Worked predictions for a nanobody against a DUF721 domain-containing protein

The target is a DUF721 domain-containing protein from a Planctomycetaceae bacterium, and the binder is a nanobody of 114 residues. The site poses a mixed chemical problem. Helices offer greasy side chains, mostly leucine and isoleucine, but lysines and arginines stand around them, and polar asparagine and histidine sit close by. A binder has to cover the grease, answer the positive charge, and leave few polar groups without a partner. Every structure and every change in binding described here is computed by a structure prediction model; none is measured.

Target sequence: MSLKSLFQIITGQAKLKRLAENLAHACSSVVWQKVESRIDTMTHSQARGYVRVKAGRTVRLILSDTLRRNLIPPRHQTKVLELTMDAIVEQALLKYRGQQPQTLGLQRAA

Starting binder sequence: QVQLVESGGGLVQVGGSLRLSCVVSGSVSSNAPIGWYRQAPGKRREMVADILGPDYINYAGSVKGRFTISRDNAKKTSYLQMNNVKPEDTGVYYCRLSLLGDYWGQGTQVTVSS

Folding the sequences together gives this model.
């Protein structure tokens, strides 16, 4: 494998991650609407699992359709889908942490 | 509710330029993927350009090098700059938002005259 080919592989993966972050940001309101009523009573670990389970199927269906309709190569669709789900969970956890009180016993994230 | 409104269509001379706009309103992220499609008389609607993110822009081969898609996220607006237009570019141009649903504008007519 040439240095040019390795560089193109690394650059291509970075582009997929940036696309995933953009798509995750675009989904953020819908994901939050699904989780916001219960997430404030959870620990950080519970919240992470909850977001992935509660939003996961619907978001995967939407993203698969979006990626297909926008001509993302099939070989990249699975990777983008997984990266986007990861980003969705992280973006939801940022919003969860911003809503947590800083008092003892109610805040579990740093 | 999500609404897309195209504008900027009209009559343009062969070799000329025209800029189309698509304003997105409603409860939707400014980051949502946006595409432009066109439909010529008697033909199927075809993709012209789409922008999924800053590093993900695609063009149909027939317009590459002549058309440029862009977006202004603060204004929730996408632009299609059409340069060096040809008679085959004549048609109704639609913008599309295909995340969290499938939304289309009403279209704007572009007519290329010789």
């Amino acid at each position: 494998m040439s240095l040019k080919s390795l560089f193109q592989i690394i650059t291509g993966q970075a582009k997929l991650k940036r696309l995933a972050e953009n798509l995750a940001h675009a989904c953020s309101s819908v994901v939050w609407q699904k989780v916001e009523s219960r997430i404030d009573t959870m620990t950080h670990s519970q919240a992470r699992g909850y977001v992935r389970v509660k939003a996961g199927r619907t978001v995967r269906l939407i993203l698969s359709d979006t990626l297909r309709r926008n001509l993302i190569p099939p070989r990249h669709q699975t990777k983008v889908l997984e990266l986007t789900m990861d980003a969705i969970v992280e973006q939801a956890l940022l919003k969860y942490r911003g809503q947590q009180p800083q008092t003892l016993g109610l805040q579990r994230a740093a | 509710q999500v609404q897309l409104v195209e504008s900027g269509g009209g009559l343009v001379q062969v070799g000329g330029s025209l800029r189309l706009s698509c304003v997105v309103s409603g409860s939707v992220s400014s980051n949502a993927p946006i595409g432009w499609y066109r439909q010529a008389p008697g033909k199927r609607r075809e993709m012209v350009a789409d922008i999924l993110g800053p590093d993900y822009i695609n063009y149909a081969g027939s317009v590459k090098g002549r058309f440029t898609i862009s977006r202004d996220n603060a204004k929730k607006t996408s632009y299609l700059q059409m340069n060096n237009v040809k008679p085959e570019d004549t048609g109704v141009y639609y913008c599309r938002l295909s995340l969290l649903g499938d939304y289309w504008g009403q279209g704007t007519q572009v007519t290329v005259s010789s």

Residues are numbered sequentially along each chain, not by an antibody scheme. In the starting model, the binder's CDR1 lies near the target's Asn22, Leu23, His25 and Ala26. Here binder Asn31 hydrogen-bonds to target Asn22 through both its backbone and its side chain, and binder Pro33 rests on Leu23. From CDR2, Leu52 and Tyr56 cover Leu19 and Ile72, while Asp55 pairs with Arg18. From CDR3, Leu99 and Leu100 reach a greasy patch that includes Ala26 and Ile62, and Asp102 pairs with Arg69. Each mutant below is compared with the running best, which at first is this starting design.

Would you expect Ala32→Met, in CDR1, to destabilise the binder–target complex?

Prediction: Yes, the complex is likely destabilised, and the running best stays as it is. Ala32 only grazes the target's Ala26, whereas Met32 makes fuller contact with it. Binder Asp50 also gains a hydrogen bond to Asn70. In exchange, Leu99 lets go of Ala26 and Leu100 lets go of Ile62. A plausible reading is that the bulkier side chain gains contact locally at the expense of the CDR3 leucines.

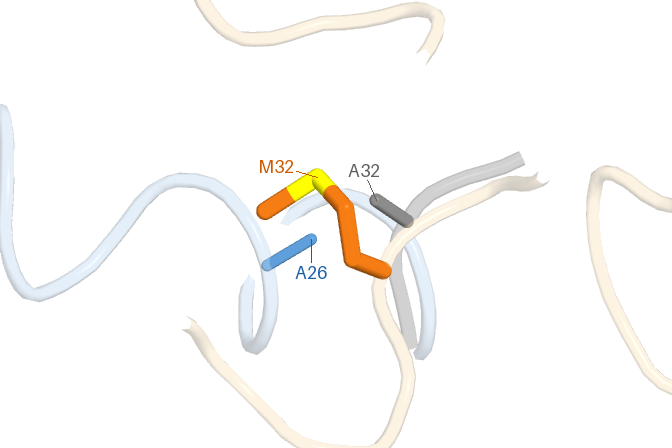
Close-up of Ala32→Met beside the target's Ala26, with the old side chain in gray, the new one in orange and target residues in blue. The close-ups each come from a single predicted structure, whose polar contacts are dashed; the description keeps to bonds found in a majority of the models.

Is Leu99→Tyr, in CDR3, expected to increase the affinity of the binder for the target?

Prediction: No; no real change is expected, so the substitution is not carried forward. Leu99 packs against the target's Ala26, Cys27 and Thr66. Tyr99 instead packs on Ile62 and hydrogen-bonds to the backbone of Ala26. Elsewhere, binder Arg96 gains a salt bridge with Asp65 and Asp50 gains contact with Leu71, but Leu52 loses Leu19 and Asn70. The polar gains and greasy losses may roughly cancel.

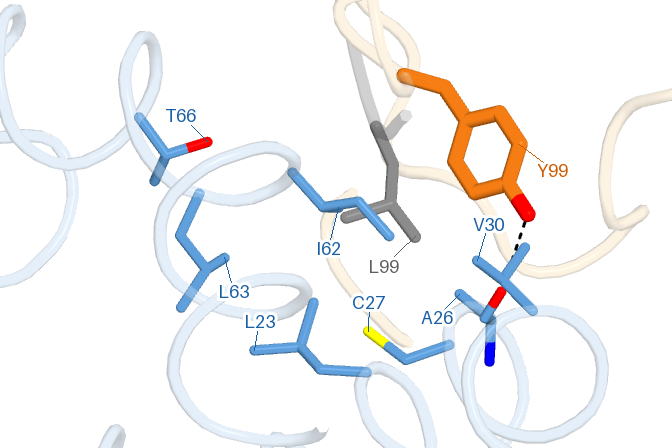
Close-up of Leu99→Tyr, with target residues including Ala26, Cys27, Ile62 and Thr66.

Does the Tyr56→Phe variant, in CDR2, lose affinity for the target?

Prediction: Yes, affinity is likely lost, and the running best keeps Tyr56. The contact list does not say why: Phe56 touches the same four target residues as Tyr56 does, namely Lys15, Leu16, Leu19 and Ile72. What the substitution removes is the polar hydroxyl, so that group may matter here even though no hydrogen bond from it appears in the starting model.

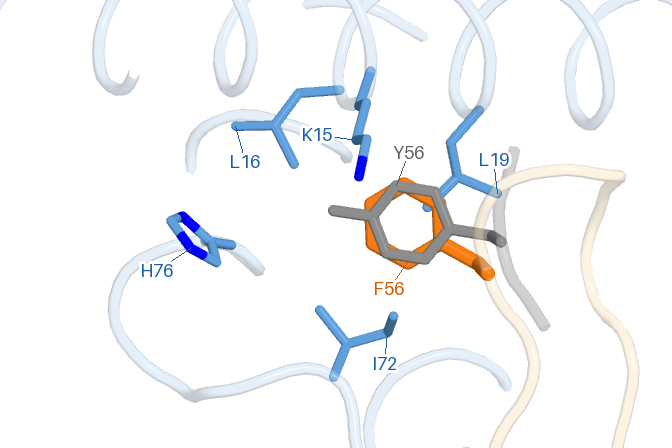
Close-up of Tyr56→Phe, with target residues Lys15, Leu16, Leu19, Ile72 and His76.

What would you expect if Leu52→Asn were applied to CDR2 of the binder and then tested against the target?

Prediction: Expect much weaker binding, probably; the substitution is dropped. Leu52 packs on the target's Leu19, Asn70 and Ile72, and its backbone hydrogen-bonds to Asn22. The model does not place Asn52 with confidence, so its new contacts cannot be read. The likely cost is that a polar side chain replaces a greasy one beside leucine and isoleucine.

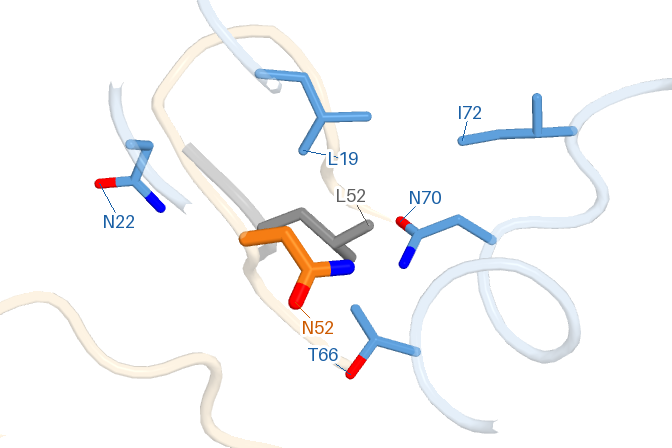
Close-up of Leu52→Asn, with target residues Leu19, Asn22, Thr66, Asn70 and Ile72.

Say we engineer Ser29→Tyr into CDR1 of the binder. Gain, loss, or no real change in binding?

Prediction: Loss, and the running best is unchanged. The small Ser29 packs against the target's Ala26, yet the much larger Tyr29 makes only slight contact with it. Binder Leu52 picks up Leu23, while Tyr56 gives up Lys15. The added bulk apparently finds no good place to rest at this edge of the site.

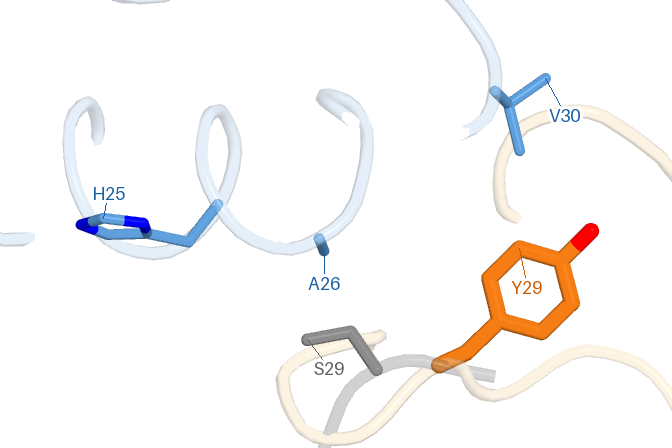
Close-up of Ser29→Tyr, with target residues His25, Ala26 and Val30.

Would you expect Tyr56→Met to destabilise the binder–target complex?

Prediction: Yes, the complex is likely destabilised, so Tyr56 stays. Tyr56 covers the target's Lys15, Leu16, Leu19 and Ile72. Methionine is also greasy, but its position in the model is uncertain, which leaves no contacts to compare. It is flexible and lacks both the ring and the hydroxyl, and either lack could contribute.

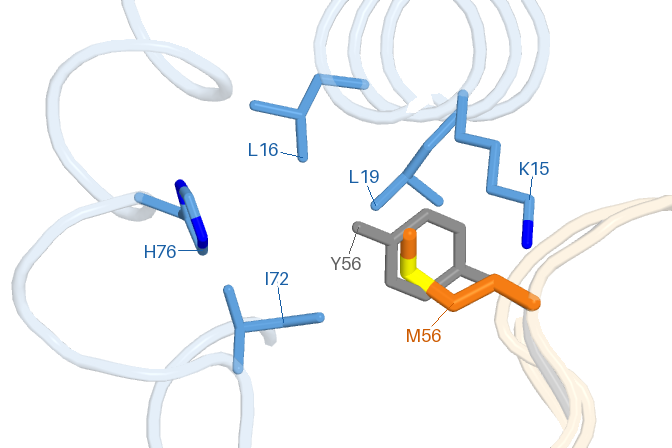
Close-up of Tyr56→Met, with target residues Lys15, Leu16, Leu19, Ile72 and His76.

Is Tyr56→His expected to increase the affinity of the binder for the target?

Prediction: No; a decrease is expected, and the substitution is set aside. His56 still packs on the target's Lys15 and Leu19 but no longer reaches Leu16 or Ile72. Histidine is aromatic, but it is smaller and more polar than tyrosine, which probably leaves the greasy surface less well covered.

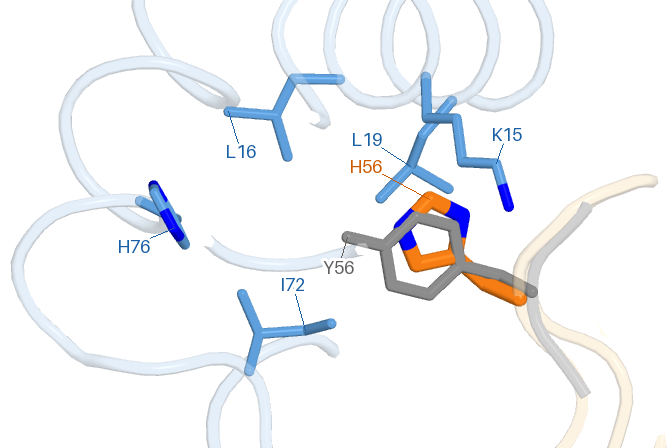
Close-up of Tyr56→His, with target residues Lys15, Leu16, Leu19, Ile72 and His76.

Does the Ala32→Asn + Pro33→Ile variant, with both substitutions in CDR1, lose affinity for the target?

Prediction: No, it likely gains affinity, and this double mutant becomes the running best. Pro33 packs on the target's Leu23, whereas Ile33 packs on Arg69 and Leu71. Asn32 has no steady contact with the target. Around them, binder Asp50 gains Leu71, Asp55 gains a salt bridge with Lys15, and the Asn58 side chain hydrogen-bonds to the backbone of Arg69. The costs are Ser29's contact with Ala26 and the backbone hydrogen bonds of Asn31 and Leu52 to Asn22. Greasy contact from Ile33 is a reasonable part of the explanation, but the two substitutions arrive together, so the gain cannot be assigned to either.

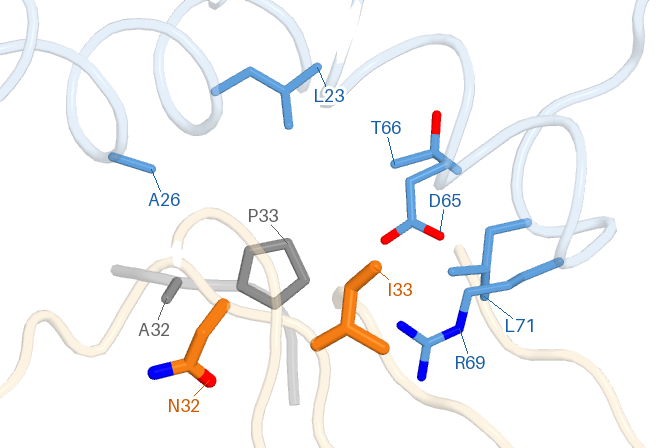
Close-up of Pro33→Ile and Ala32→Asn, with target residues including Leu23, Ala26, Arg69 and Leu71.

What would you expect if Ser30→His were applied to CDR1 of the binder and then tested against the target?

Prediction: Expect roughly unchanged binding; the running best keeps Ser30. Neither Ser30 nor His30 has a steady contact with the target. A side chain that meets nothing on the other surface has little direct means of changing the interface.

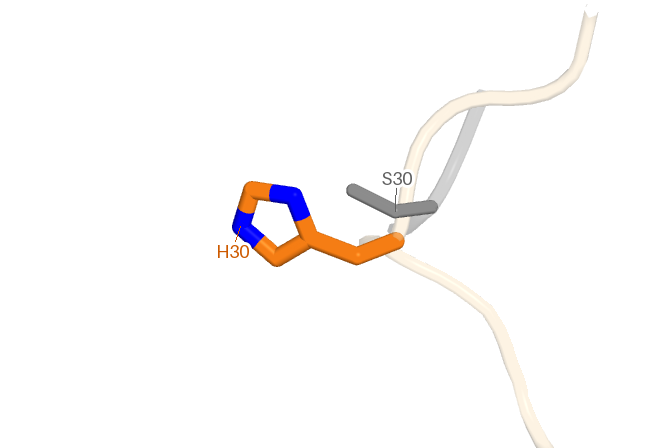
Close-up of Ser30→His, with no target residue near enough to be drawn.

Say we engineer Asp50→Glu + Gly101→Lys into the binder, one in CDR2 and one in CDR3. Gain, loss, or no real change in binding?

Prediction: Loss, and neither substitution is kept. In the running best, Asp50 forms a salt bridge with the target's Arg69 and packs on Leu71. Glu50 keeps the salt bridge and adds a hydrogen bond to Asn70, but its contact with Leu71 goes. Position 101 has no steady contact before or after. The whole pose shifts, and Ile33 loses both Arg69 and Leu71. That lost packing may explain the result, though the pair does not show which substitution is responsible.

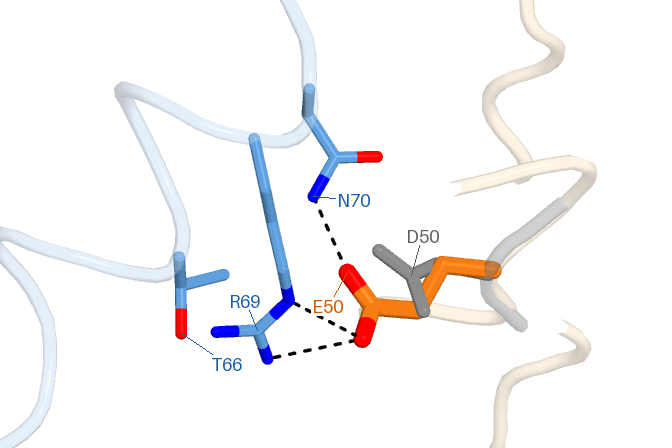
Close-up of Asp50→Glu, with the old binder laid onto the new pose and target residues Thr66, Arg69 and Asn70.

Would you expect Ser30→His + Asp50→Glu to destabilise the binder–target complex?

Prediction: Yes, the complex is likely destabilised, and by a large margin; the running best stands. His30 only brushes the target's Ser29 and Val30. Glu50 holds on to Arg69 but again loses Leu71, and binder Asn31 loses Ala26. Since Ser30→His alone leaves this same running best about level, suspicion falls on Asp50→Glu or on the combination, without settling which.

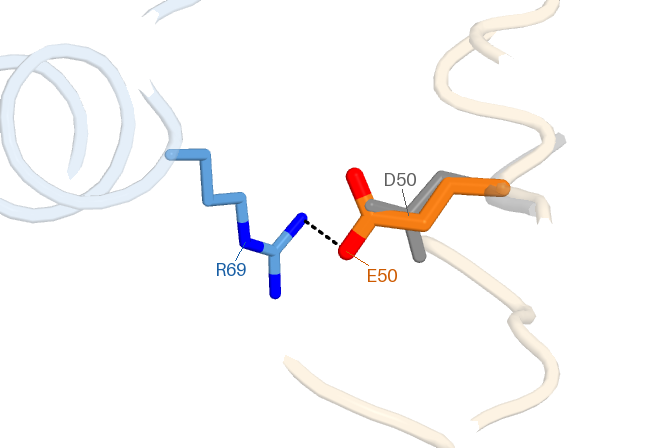
Close-up of Asp50→Glu, with the old binder laid onto the new pose and the target's Arg69.

Is Ile33→Phe, in CDR1, expected to increase the affinity of the binder for the target?

Prediction: No; a large decrease is expected, and Ile33 stays. Ile33 packs on the target's Arg69 and Leu71. Phe33 is not placed confidently, so the model shows no dependable replacement for those contacts. Both residues are greasy, which suggests that the size or flat shape of the ring is the difficulty.

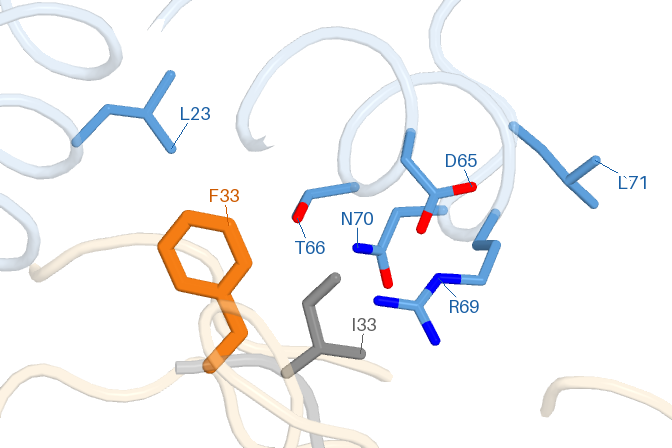
Close-up of Ile33→Phe, with target residues including Leu23, Thr66, Arg69 and Leu71.

Does the Tyr56→Arg + Arg96→Asp variant, spanning CDR2 and CDR3, lose affinity for the target?

Prediction: Yes, much affinity is likely lost, and both substitutions are rejected. In the running best, the Tyr56 side chain hydrogen-bonds to the backbone of the target's Lys15 and packs on Leu19. Arg96 sits near Arg69, a like charge, so an aspartate there looks attractive on paper. Neither new side chain has a confident position. Arg56 would bring positive charge towards Lys15, a possible cause, but the pair leaves the blame unassigned.

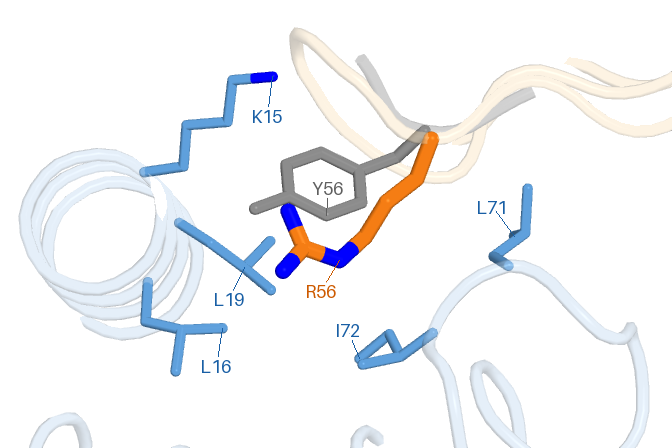
Close-up of Tyr56→Arg, with the variant laid onto the earlier design's pose and target residues including Lys15, Leu16 and Leu19.

What would you expect if Tyr56→Gln + Leu99→Trp were applied to the binder and then tested against the target?

Prediction: Expect much weaker binding, likely; the running best is unchanged. Tyr56 contributes its hydrogen bond to the Lys15 backbone and its packing on Leu19, and Leu99 packs on the target's Ile62. Gln56 and Trp99 both lack a confident position. Glutamine gives up an aromatic ring and tryptophan adds bulk, and either could do harm; this double mutant cannot separate them.

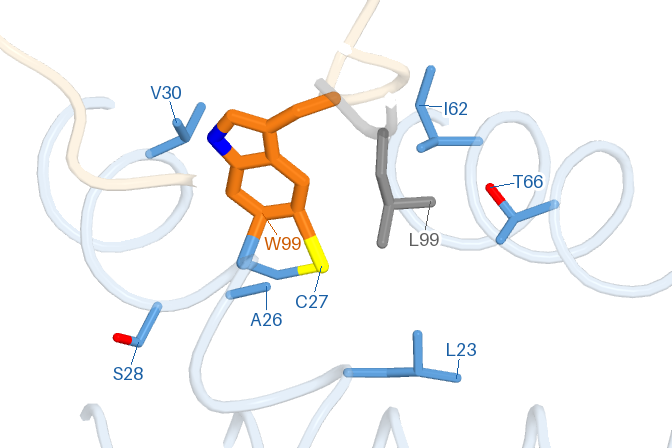
Close-up of Leu99→Trp, with target residues including Ala26, Cys27, Ile62 and Thr66.

Say we engineer Asn31→Tyr into CDR1 of the binder. Gain, loss, or no real change in binding?

Prediction: Gain, and Tyr31 joins Asn32 and Ile33 in the new running best. Asn31 packs on the target's Asn22 and Ala26. Tyr31 keeps Asn22, leaves Ala26, and reaches Leu19 and Leu23. Binder Tyr56 also gains contact with Lys15, while Asp55 loses its salt bridge there. A large aromatic side chain probably covers the two leucines better than a short polar one can, and that seems to outweigh the lost charge pair.

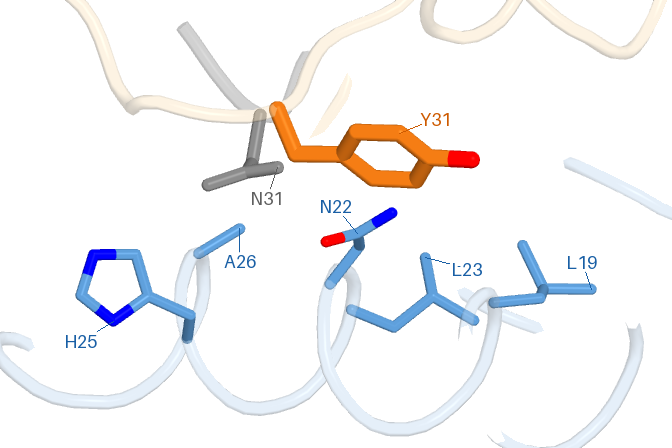
Close-up of Asn31→Tyr, with target residues Leu19, Asn22, Leu23, His25 and Ala26.

Would you expect Asp50→Glu, now on its own, to destabilise the binder–target complex?

Prediction: Yes, the complex is likely destabilised, and strongly; Asp50 remains. This single substitution isolates the effect in the running best. Glu50 carries the same charge and keeps the salt bridge with the target's Arg69, but it loses Leu71. Binder Leu100 gains Val30, which does not make up the difference. Glutamate is one carbon longer than aspartate, and that extra length probably fits poorly here.

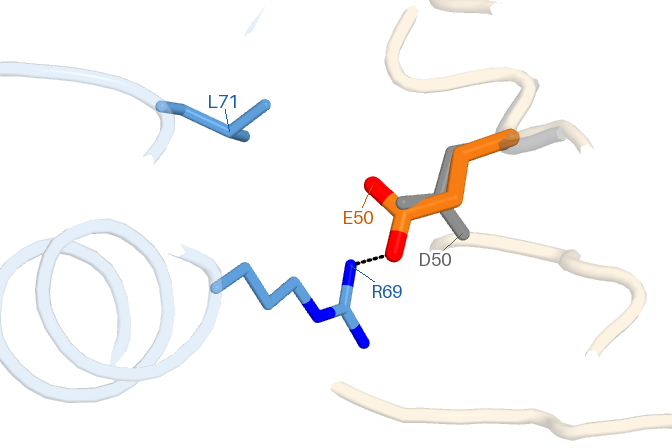
Close-up of Asp50→Glu, with the old binder laid onto the new pose and target residues Arg69 and Leu71.

Is Ser29→Phe + Asp50→Glu expected to increase the affinity of the binder for the target?

Prediction: No; a decrease is expected, and the running best is kept. Ser29 only skims the target's Ala26, and Phe29 has no steady contact at all. Glu50 keeps Arg69 and loses Leu71 once more. Binder Tyr31 moves from Leu19 and Leu23 to His25 and Ala26, Leu52 gains Leu19, and Tyr56 loses Lys15. Asp50→Glu is harmful alone, so it probably contributes; what Phe29 adds is unclear.

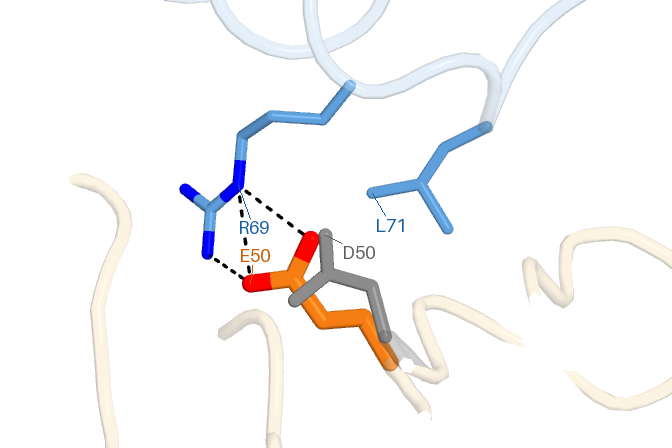
Close-up of Asp50→Glu, with target residues Arg69 and Leu71.

Does the Ser30→Trp variant lose affinity for the target?

Prediction: Yes, affinity is likely lost, and Ser30 stays. Ser30 makes slight contact with the target's His25 and Ala26. Trp30 packs on Asn22 and His25 and hydrogen-bonds to His25, so on contacts alone it looks like an improvement. The contacts do not explain the loss; a hidden cost of fitting so large a side chain is possible, but the model does not show it.

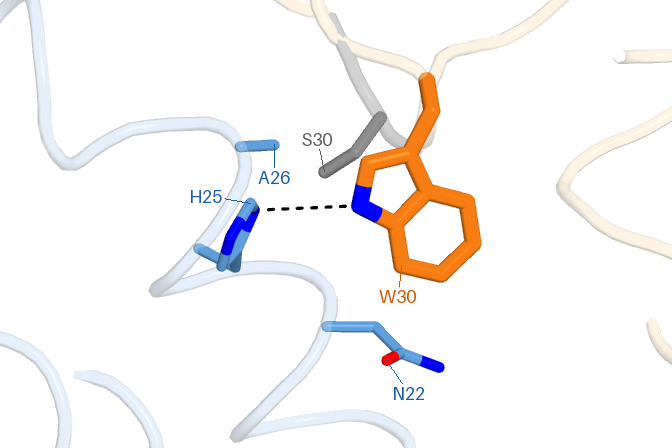
Close-up of Ser30→Trp, with target residues Asn22, His25 and Ala26.

The overall best is therefore the design carrying Asn31→Tyr + Ala32→Asn + Pro33→Ile. Its binding is predicted to be far better than that of the starting design, with moderate confidence in the modelled interface.

Final binder sequence: QVQLVESGGGLVQVGGSLRLSCVVSGSVSSYNIIGWYRQAPGKRREMVADILGPDYINYAGSVKGRFTISRDNAKKTSYLQMNNVKPEDTGVYYCRLSLLGDYWGQGTQVTVSS

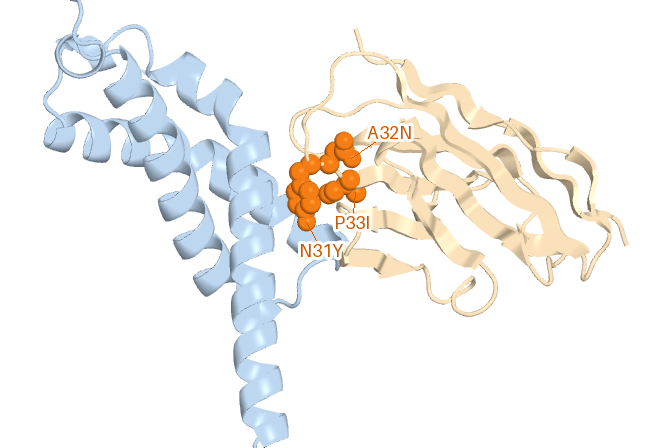
The whole final complex, with the target in pale blue, the binder in pale orange and the side chains that differ from the start as orange spheres.

What does this target want from a binder? The predictions favor a large aromatic side chain at position 31, where Tyr31 lies over the target's Leu19, Asn22 and Leu23. At position 33 they favor a branched, greasy isoleucine against Arg69 and Leu71, with phenylalanine a poor substitute. Ile33 arrives together with Asn32, so its own share of the gain remains open. At position 32, methionine is unfavorable.

CDR2 calls for more exact choices. Position 50 wants a short acid that pairs with Arg69 while touching Leu71; glutamate keeps the charge pair but is worse in every mutant that contains it, including the one where it stands alone. Position 52 wants a greasy side chain, and asparagine is strongly disfavored. Position 56 wants tyrosine, with both ring and hydroxyl: phenylalanine, methionine and histidine all lose on their own, and arginine and glutamine fail in company with other substitutions.

In CDR3, Leu99 and Leu100 supply greasy contact around Ala26, Cys27 and Ile62. Tyrosine is tolerated at 99 in the starting design, tryptophan is doubtful, and position 100 is untested. Whether Arg96 should give way to an acid near Arg69 is also unresolved.

Finally, the predictions advise against adding bulk at positions 29 and 30, where Tyr29 and Trp30 both lose, although His30 is neutral by itself. The wider lesson is that neither an extra contact nor a preserved charge guarantees a better design: the side chain must also fit, without costing its neighbours their own contacts.